The target is a demethylmenaquinone methyltransferase from Actinomycetota.

Target sequence: MSRAGLDKNPREVAEMFDGVAKGYDRTNSVMTMGFDRRWREWSRRVLDARPGEKVLDLAAGTAVSTVEYAATGAWCVAADFSLGMLQTGAHRQVPKVAADAMRLPFADDSFDAVTVSFGIRNFHDPEAALREMARVVRPGGRVVVCEVSTPTFRPFRFVYKRYLLWILPFISRFVSSNPEAYKYLAESMRTWPDQREFGEIVARAGWEDVAWMNLTGGLVALHRATKPTGNPATKSTEKPTDKTADKPA

Starting binder sequence: DDFDFDDDDAELFNDINVNGRSILLALKDDNVYVLVRKDGKIAKKSIKIKDDDNLEDVIDELKDFVDDFDGDDDDFLDFMFDDFLELIRFFRRS

Predicted starting complex, target first:
Amino acid sequence: MSRAGLDKNPREVAEMFDGVAKGYDRTNSVMTMGFDRRWREWSRRVLDARPGEKVLDLAAGTAVSTVEYAATGAWCVAADFSLGMLQTGAHRQVPKVAADAMRLPFADDSFDAVTVSFGIRNFHDPEAALREMARVVRPGGRVVVCEVSTPTFRPFRFVYKRYLLWILPFISRFVSSNPEAYKYLAESMRTWPDQREFGEIVARAGWEDVAWMNLTGGLVALHRATKPTGNPATKSTEKPTDKTADKPA
Amino acid sequence: DDFDFDDDDAELFNDINVNGRSILLALKDDNVYVLVRKDGKIAKKSIKIKDDDNLEDVIDELKDFVDDFDGDDDDFLDFMFDDFLELIRFFRRS
Repeated sequence: MSRAGLDKNPREVAEMFDGVAKGYDRTNSVMTMGFDRRWREWSRRVLDARPGEKVLDLAAGTAVSTVEYAATGAWCVAADFSLGMLQTGAHRQVPKVAADAMRLPFADDSFDAVTVSFGIRNFHDPEAALREMARVVRPGGRVVVCEVSTPTFRPFRFVYKRYLLWILPFISRFVSSNPEAYKYLAESMRTWPDQREFGEIVARAGWEDVAWMNLTGGLVALHRATKPTGNPATKSTEKPTDKTADKPA
Repeated sequence: DDFDFDDDDAELFNDINVNGRSILLALKDDNVYVLVRKDGKIAKKSIKIKDDDNLEDVIDELKDFVDDFDGDDDDFLDFMFDDFLELIRFFRRS
């Protein structure tokens, strides 16, 4: 519990998983990274960052994905609670901010899109974080969340079995070297909402047009949603001096 | 064609919910199956893959089938079918 249990203290979580990494062989890391690279690619395609857009990559870690998003010409900021993770990615040429997801240090409506990959499960209050993401994204802007989800094992048994046969032996070695990391992972997976339930959380946080899709048989899910444009202030149409600032991508 | 989407022998499956529309994809042997469900209505289609060179055409035909079901386009559907196409290629190369 105290080691990133109910409170989900970000530093305690990071320290716990440091021990897990020590049990890996570089060959095994390459195979595991093949899976995460695929999921990052789909997240990038769904996000669809375009030239001229401003993108916030929350819980960005070492900013690997942030650089990929910026390659389109979008202006992308990597934010993470862990200063150590951001420093590890210092060689990557994107703006970086140490930030709490529940109190982002950005003005209202500053971004066209926000994304979080494999981080929101560890937030203290995911709904509050999604509400804060909605605050910093402009009306009509979007959120993309990529996170471990509830596997739909039965229809994709062969696919899931192949991934498990490649990963499970290495997970077993992780468990042997750090049993508490395994308990945290198992508890996190048991308590995380399924694809529909998480979509409801996104909607409660103020997002609309919530959609999701499974990746890899439901082991990972992508959720996408849009910030409402329901303020009739758009009837005054444009800021006097800024006709194109918020609309052109 | 009486494919059951709960079939344990099916390979590759993707599941998506967009605008209240549930879409299930499966591969069994060389046949690709899609089931679309919305508001209690269900439609199914299957297409045999003859070779890997025409796989994109098979996927495009499935996209058209889903679009014809209720005519509500979404780029999320394109990404779902692209993900499924890549999974099929991965496993057929293995």

All structures, and all judgments of whether a change helps, harms or preserves binding, are computed rather than measured.

The first step combines Phe76Thr and Leu87Phe in helix 2 of the starting binder, which has no reliable placement on the target and hence no assignable contacts. The pair is expected to lower affinity. The variant also lacks a dependable pose, so contacts offer no explanation, and the starting sequence remains the working design.

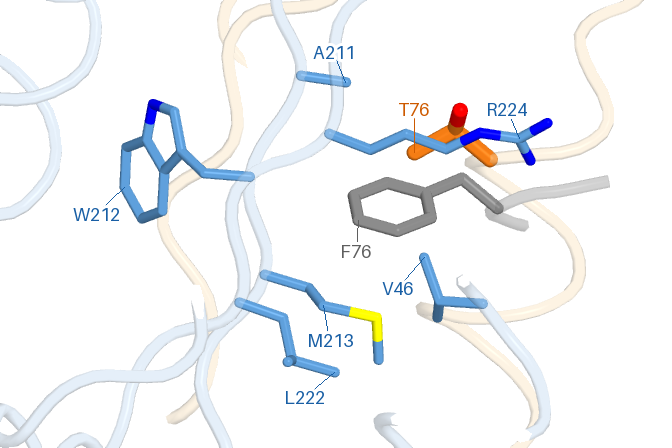
Phe76Thr near target Val46, Trp212, Met213 and Arg224, with the old side chain gray, the new one orange and target residues blue. Only one of the repeated predictions is pictured each time, with dashes for its possible hydrogen bonds; some don't hold up in repeat predictions, and the text doesn't count them.

Step 2 makes Asn17Tyr in strand 1 and Phe79Leu in helix 2, again with no prior contacts to assign. Predicted binding is greatly improved, and both changes enter the working design. A defined pose emerges: Tyr17 pairs its backbone with target Trp212 and rests against that residue, while Leu79 packs against Trp42, Arg45 and Val46 on a target helix. Engaging a strand and a helix together may settle the binder, though this step cannot apportion the credit.

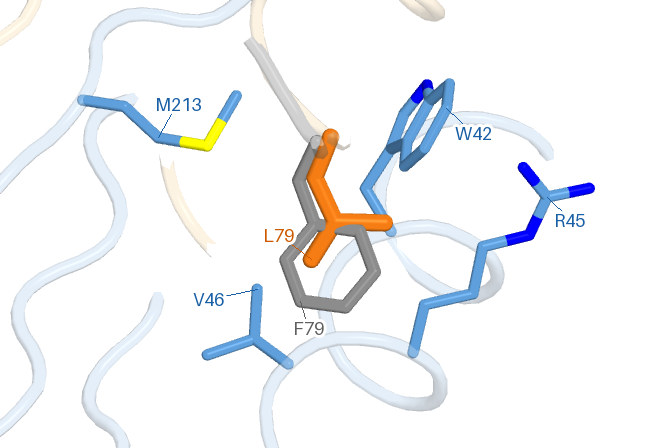
Phe79Leu with target Trp42, Arg45, Val46 and Met213.

Step 3 is Asp15Gln in strand 1. Asp15 hydrogen-bonds to target Thr152 and Asn214, lies against Trp212 and Asn214, and pairs its backbone with Asn214. For this variant, computed affinity holds about steady, and Asp15 stays. Gln15 keeps the backbone pairing and the Trp212 contact, and binder Asp8 now meets target Arg154. The lost side-chain hydrogen bonds thus seem dispensable here.

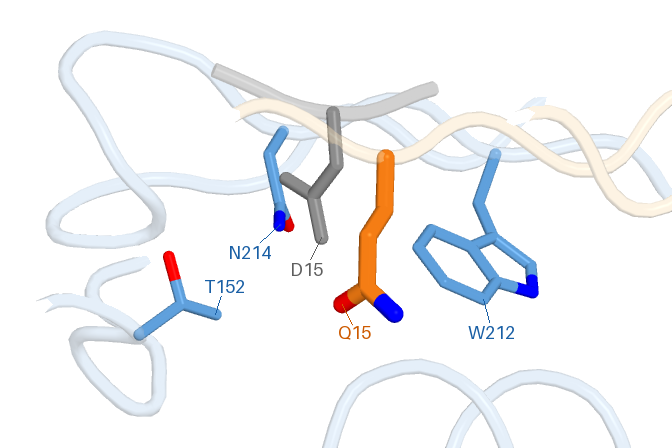
Asp15Gln with target Thr152, Trp212 and Asn214.

Step 4, Asp82Glu, lengthens a helix 2 residue that lies against target Trp42. Taken on its own, the change is predicted to favor binding, and it is adopted. In a shifted pose, Glu82 retains that contact and adds a salt bridge to target Arg45. The extra methylene probably brings the carboxylate within reach of the arginine.

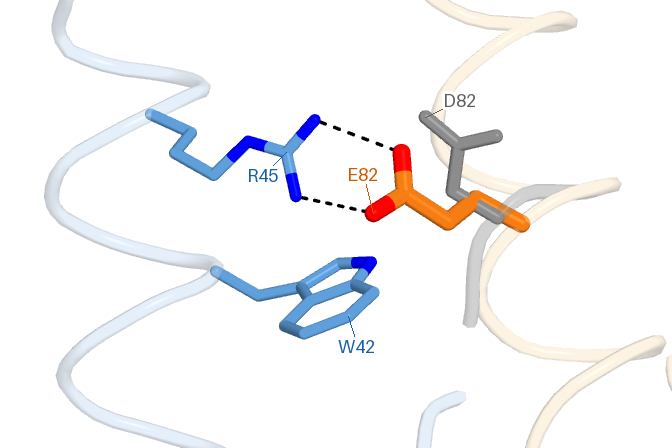
Asp82Glu with target Trp42 and Arg45.

In step 5, Tyr17Asn restores the original residue where tyrosine packs and pairs with target Trp212. Its modelled effect is to weaken binding sharply, so Tyr17 is retained. Asn17 makes the same kinds of contact, but the pose moves, and binder Asp83 loses its salt bridge and backbone hydrogen bond to target Arg38. Tyrosine evidently matters in its own right, perhaps because it offers the tryptophan a broader surface and suits a strand better than asparagine does.

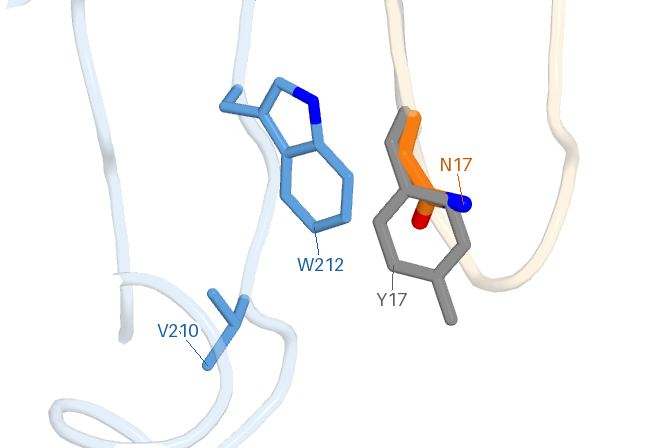
Tyr17Asn with target Val210 and Trp212, the old binder laid onto the new pose.

Step 6 pairs Met80Tyr with Asp83Glu in helix 2. Met80 contacts target Met213, while Asp83 touches Trp42 and holds Arg38 through a salt bridge and a backbone hydrogen bond. Together the changes are expected to raise affinity, and both are carried forward. Tyr80 stays on Met213, and Glu83 keeps the salt bridge while packing against Arg38, Trp42, Met213 and Leu215. As the pose shifts, binder Glu86 gains a salt bridge to target Arg45 and binder Asn14 meets target Asn214, though binder Asp6 releases target Arg154. Fuller packing may explain the gain, which cannot be assigned to either change alone.

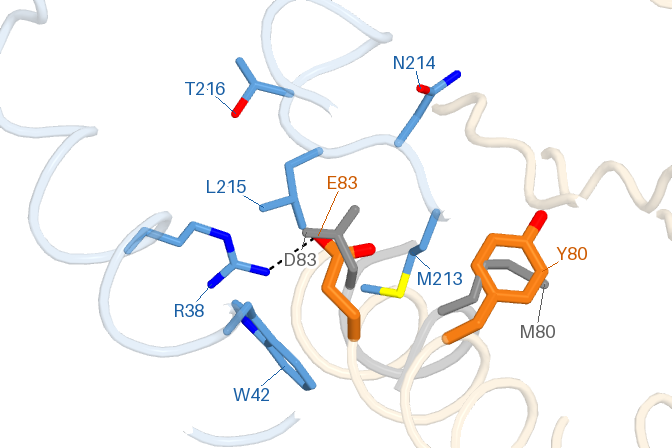
Met80Tyr and Asp83Glu with target Arg38, Trp42, Met213 and Leu215.

Step 7, Ala10Gly, alters a loop residue with no persistent target contact. Binding is predicted to be weaker than in the working design, which keeps alanine. Gly10 only grazes target Phe153. Contacts form with target Thr216 and Phe35, but binder Phe13 leaves target Thr152 and the bridge from binder Glu86 to target Arg45 breaks. A more flexible loop may position the adjoining strand less well.

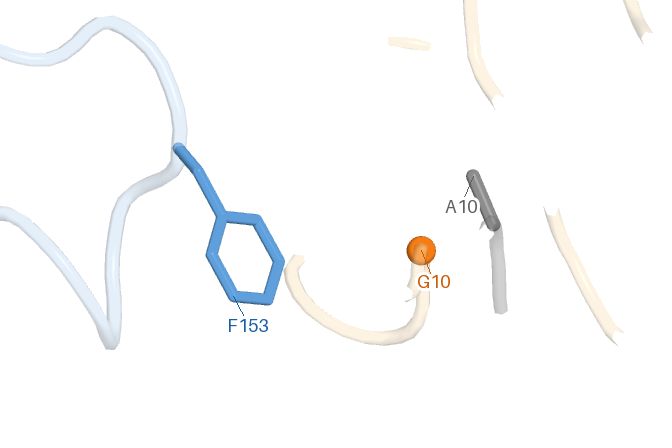
Ala10Gly with target Phe153.

Step 8, Glu83Met, replaces the residue that bridges to target Arg38 and packs against it, Trp42, Met213 and Leu215. The variant's predicted affinity is essentially level, and Glu83 remains. Met83 contacts Trp42 and Met213. Binder Glu86 loses its own Arg38 bridge but gains Trp42, and binder Asp1 pairs with target Arg196. Nonpolar packing, perhaps with these new contacts, seems to compensate for the missing charge.

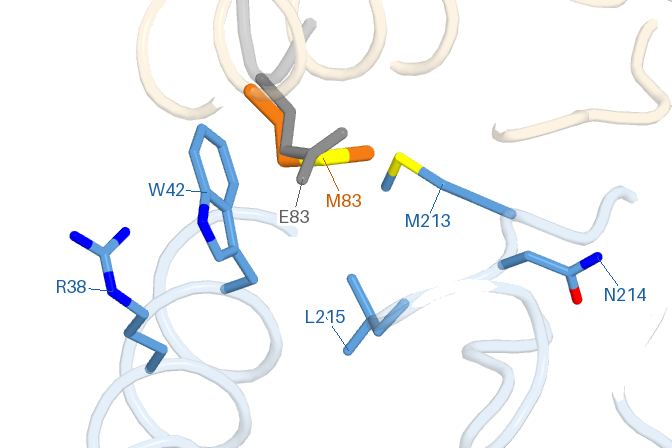
Glu83Met with target Arg38, Trp42, Met213 and Leu215.

Step 9 is Leu87Met, at a helix 2 position that only brushes target Arg38. By itself, this change appears to favor binding in the model, and it joins the working design. Met87 touches Arg38 just as lightly, while the distant binder Asp6 regains its backbone hydrogen bond to target Arg154. The local contacts do not explain the gain.

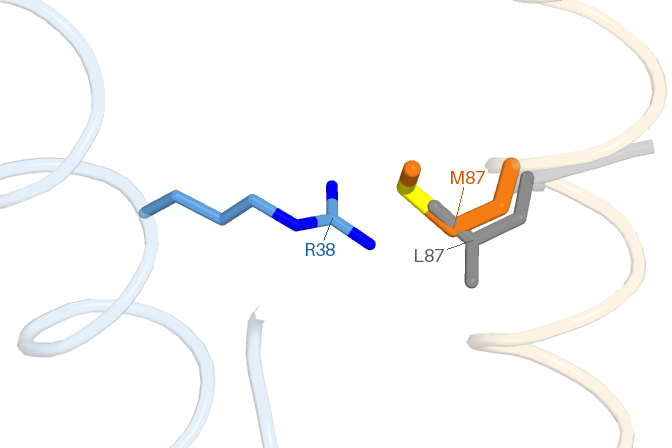
Leu87Met with target Arg38.

Step 10 combines Tyr80Ser and Glu86Gln. Tyr80 rests on target Met213, and Glu86 forms salt bridges with Arg38 and Arg45. The computed effect is a severe weakening of binding, and neither change is kept. The variant has no credible pose. Removing a large packing group and a negative charge together may be too much, but their separate costs are unknown.

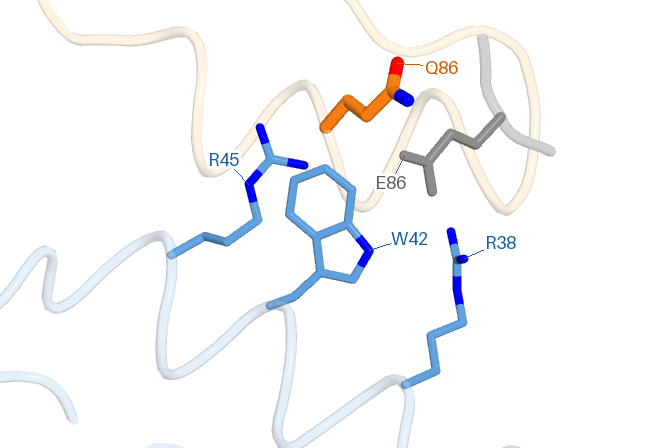
Glu86Gln with target Arg38, Trp42 and Arg45, the variant laid onto the earlier design's pose.

Step 11, Leu79Trp, enlarges the residue seated against target Trp42, Arg45 and Val46. It is expected to lower affinity substantially, so Leu79 stays. Trp79 contacts only Val46, and the pose shifts, breaking hydrogen bonds from binder Asp6, Asn14 and Asp15 to target Arg154, Asn214 and Thr152, respectively. The indole is probably too bulky for this site, consistent with the absence of a settled pose when phenylalanine occupied it.

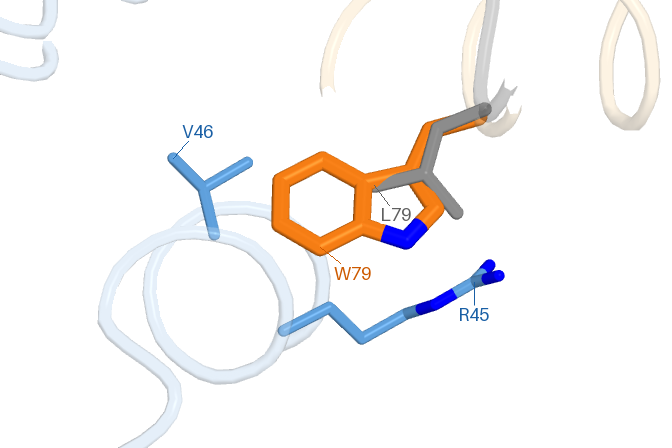
Leu79Trp with target Arg45 and Val46, the old binder laid onto the new pose.

Step 12 makes Asp74Gln and Glu83Arg. Asp74, in a loop, forms a salt bridge with target Arg224, while Glu83 bridges to Arg38 and contacts Trp42, Met213 and Leu215. Predicted binding falls below that of the working design, and the pair is dropped. Gln74 has no lasting contact. Arg83 preserves the packing and hydrogen-bonds to the target Asn214 backbone, but both salt bridges disappear. The pose moves, and despite some new contacts, binder Phe13 leaves target Thr152 and Phe153. Since methionine is tolerated at 83, the cost may lie in placing a positive charge near Arg38, in losing Asp74, or in both.

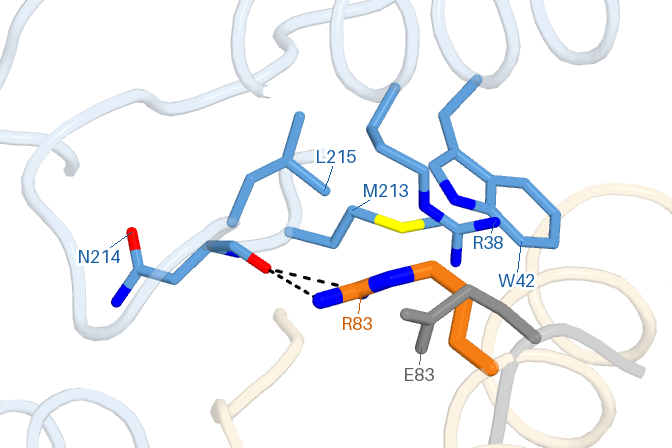
Glu83Arg with target Arg38, Trp42, Met213, Asn214 and Leu215.

Step 13 introduces Asp15Lys and Tyr80Asp. Asp15 hydrogen-bonds to target Thr152 and Asn214, including the backbone pairing, and Tyr80 lies on Met213. For this variant, modelled affinity declines steeply, and the working design stands. Lys15 touches only Trp212, and the neighboring binder Asn14 also loses its hydrogen bond to target Asn214. Asp80 still meets Met213, placing a charge against a nonpolar side chain. Either that mismatch or the disrupted strand pairing could be responsible.

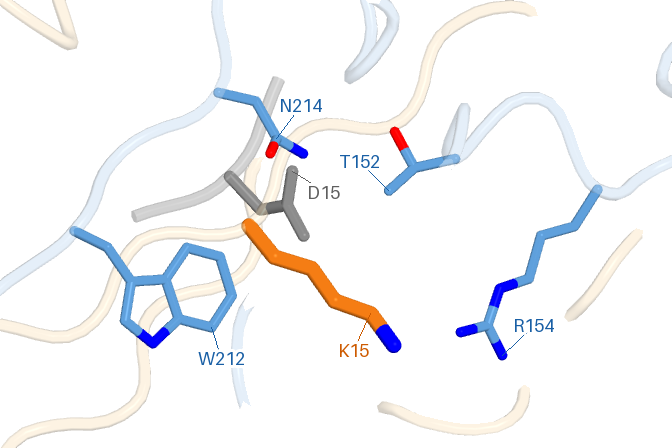
Asp15Lys with target Thr152, Arg154, Trp212 and Asn214.

Step 14, Glu86Ser, shortens the residue bridging target Arg38 and Arg45. In isolation, it is predicted to disfavor binding and is not adopted. Ser86 makes only a hydrogen bond to Arg38. A neutral hydroxyl is probably a poor substitute for a negative charge beside these arginines.

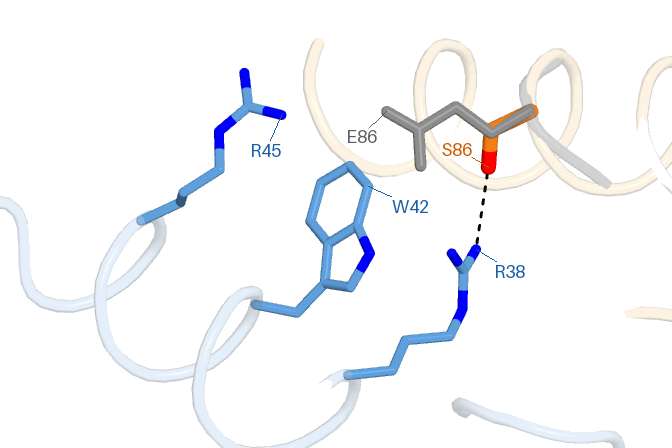
Glu86Ser with target Arg38, Trp42 and Arg45.

Step 15 combines Asp15Gln with Glu86Asp, altering the residue bonded to target Thr152 and Asn214 and the one bridging Arg38 and Arg45. The pair is computed to leave binding much as it is, and the working design is unchanged. Gln15 again keeps the backbone pairing and touches target Trp212. Asp86 only skims Arg38 and Trp42, while the shifted pose gives binder Glu83 and Met87 added contact with target Arg38. The comparison with serine suggests that negative charge at 86 matters more than the particular salt bridges.

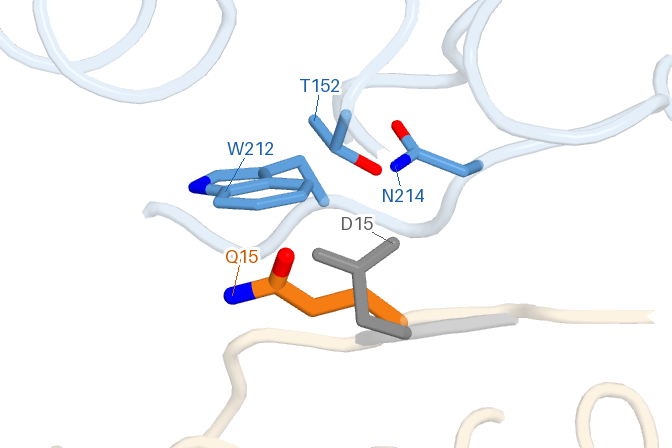
Asp15Gln with target Thr152, Trp212 and Asn214.

The best design overall is the one reached in step 9, carrying Asn17Tyr, Phe79Leu, Met80Tyr, Asp82Glu, Asp83Glu and Leu87Met. It has a confidently modelled interface and is predicted to bind far better than the start.

Final binder sequence: DDFDFDDDDAELFNDIYVNGRSILLALKDDNVYVLVRKDGKIAKKSIKIKDDDNLEDVIDELKDFVDDFDGDDDDFLDLYFEEFLEMIRFFRRS

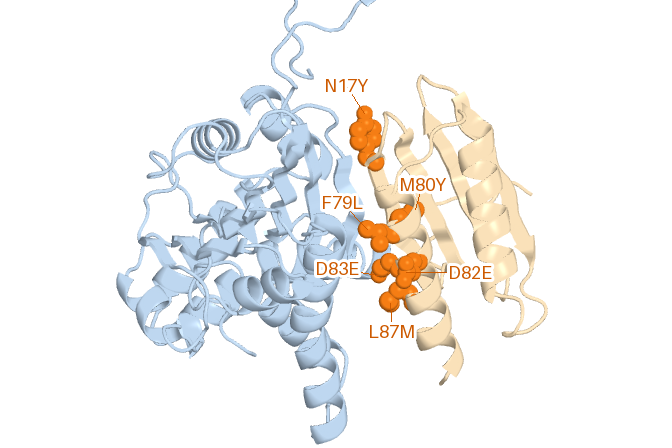
The final complex, with the target pale blue, the binder pale orange and side chains that differ from the start as orange spheres.

The predictions favor a binder that engages this target with both a strand and a helix. Binder residues 13 to 18 run along target Ala211 to Asn214, with Phe13 against the target's Thr152 and Phe153. Tyrosine is strongly preferred to asparagine at 17, beside target Trp212. Position 15 accepts aspartate or glutamine, both of which preserve the backbone pairing.

On the binder helix, Phe76, Leu79 and Tyr80 cover a largely nonpolar patch including target Trp42, Val46 and Met213. Position 79 appears to need a moderate aliphatic side chain, and 83 a long one, either glutamate or methionine. Acidic residues suit the surrounding target arginines: Glu82 faces Arg45, Glu86 faces Arg38 and Arg45, and the loop residue Asp74 faces Arg224. Methionine is favored over leucine at 87, for unclear reasons.

The predictions argue against tryptophan at 79, glycine at 10 and serine at 86. With less certainty, because they occur only in paired changes, they also argue against small polar residues at 76 or 80, phenylalanine at 87, loss of the acid at 74, and positive charge at 15 or 83.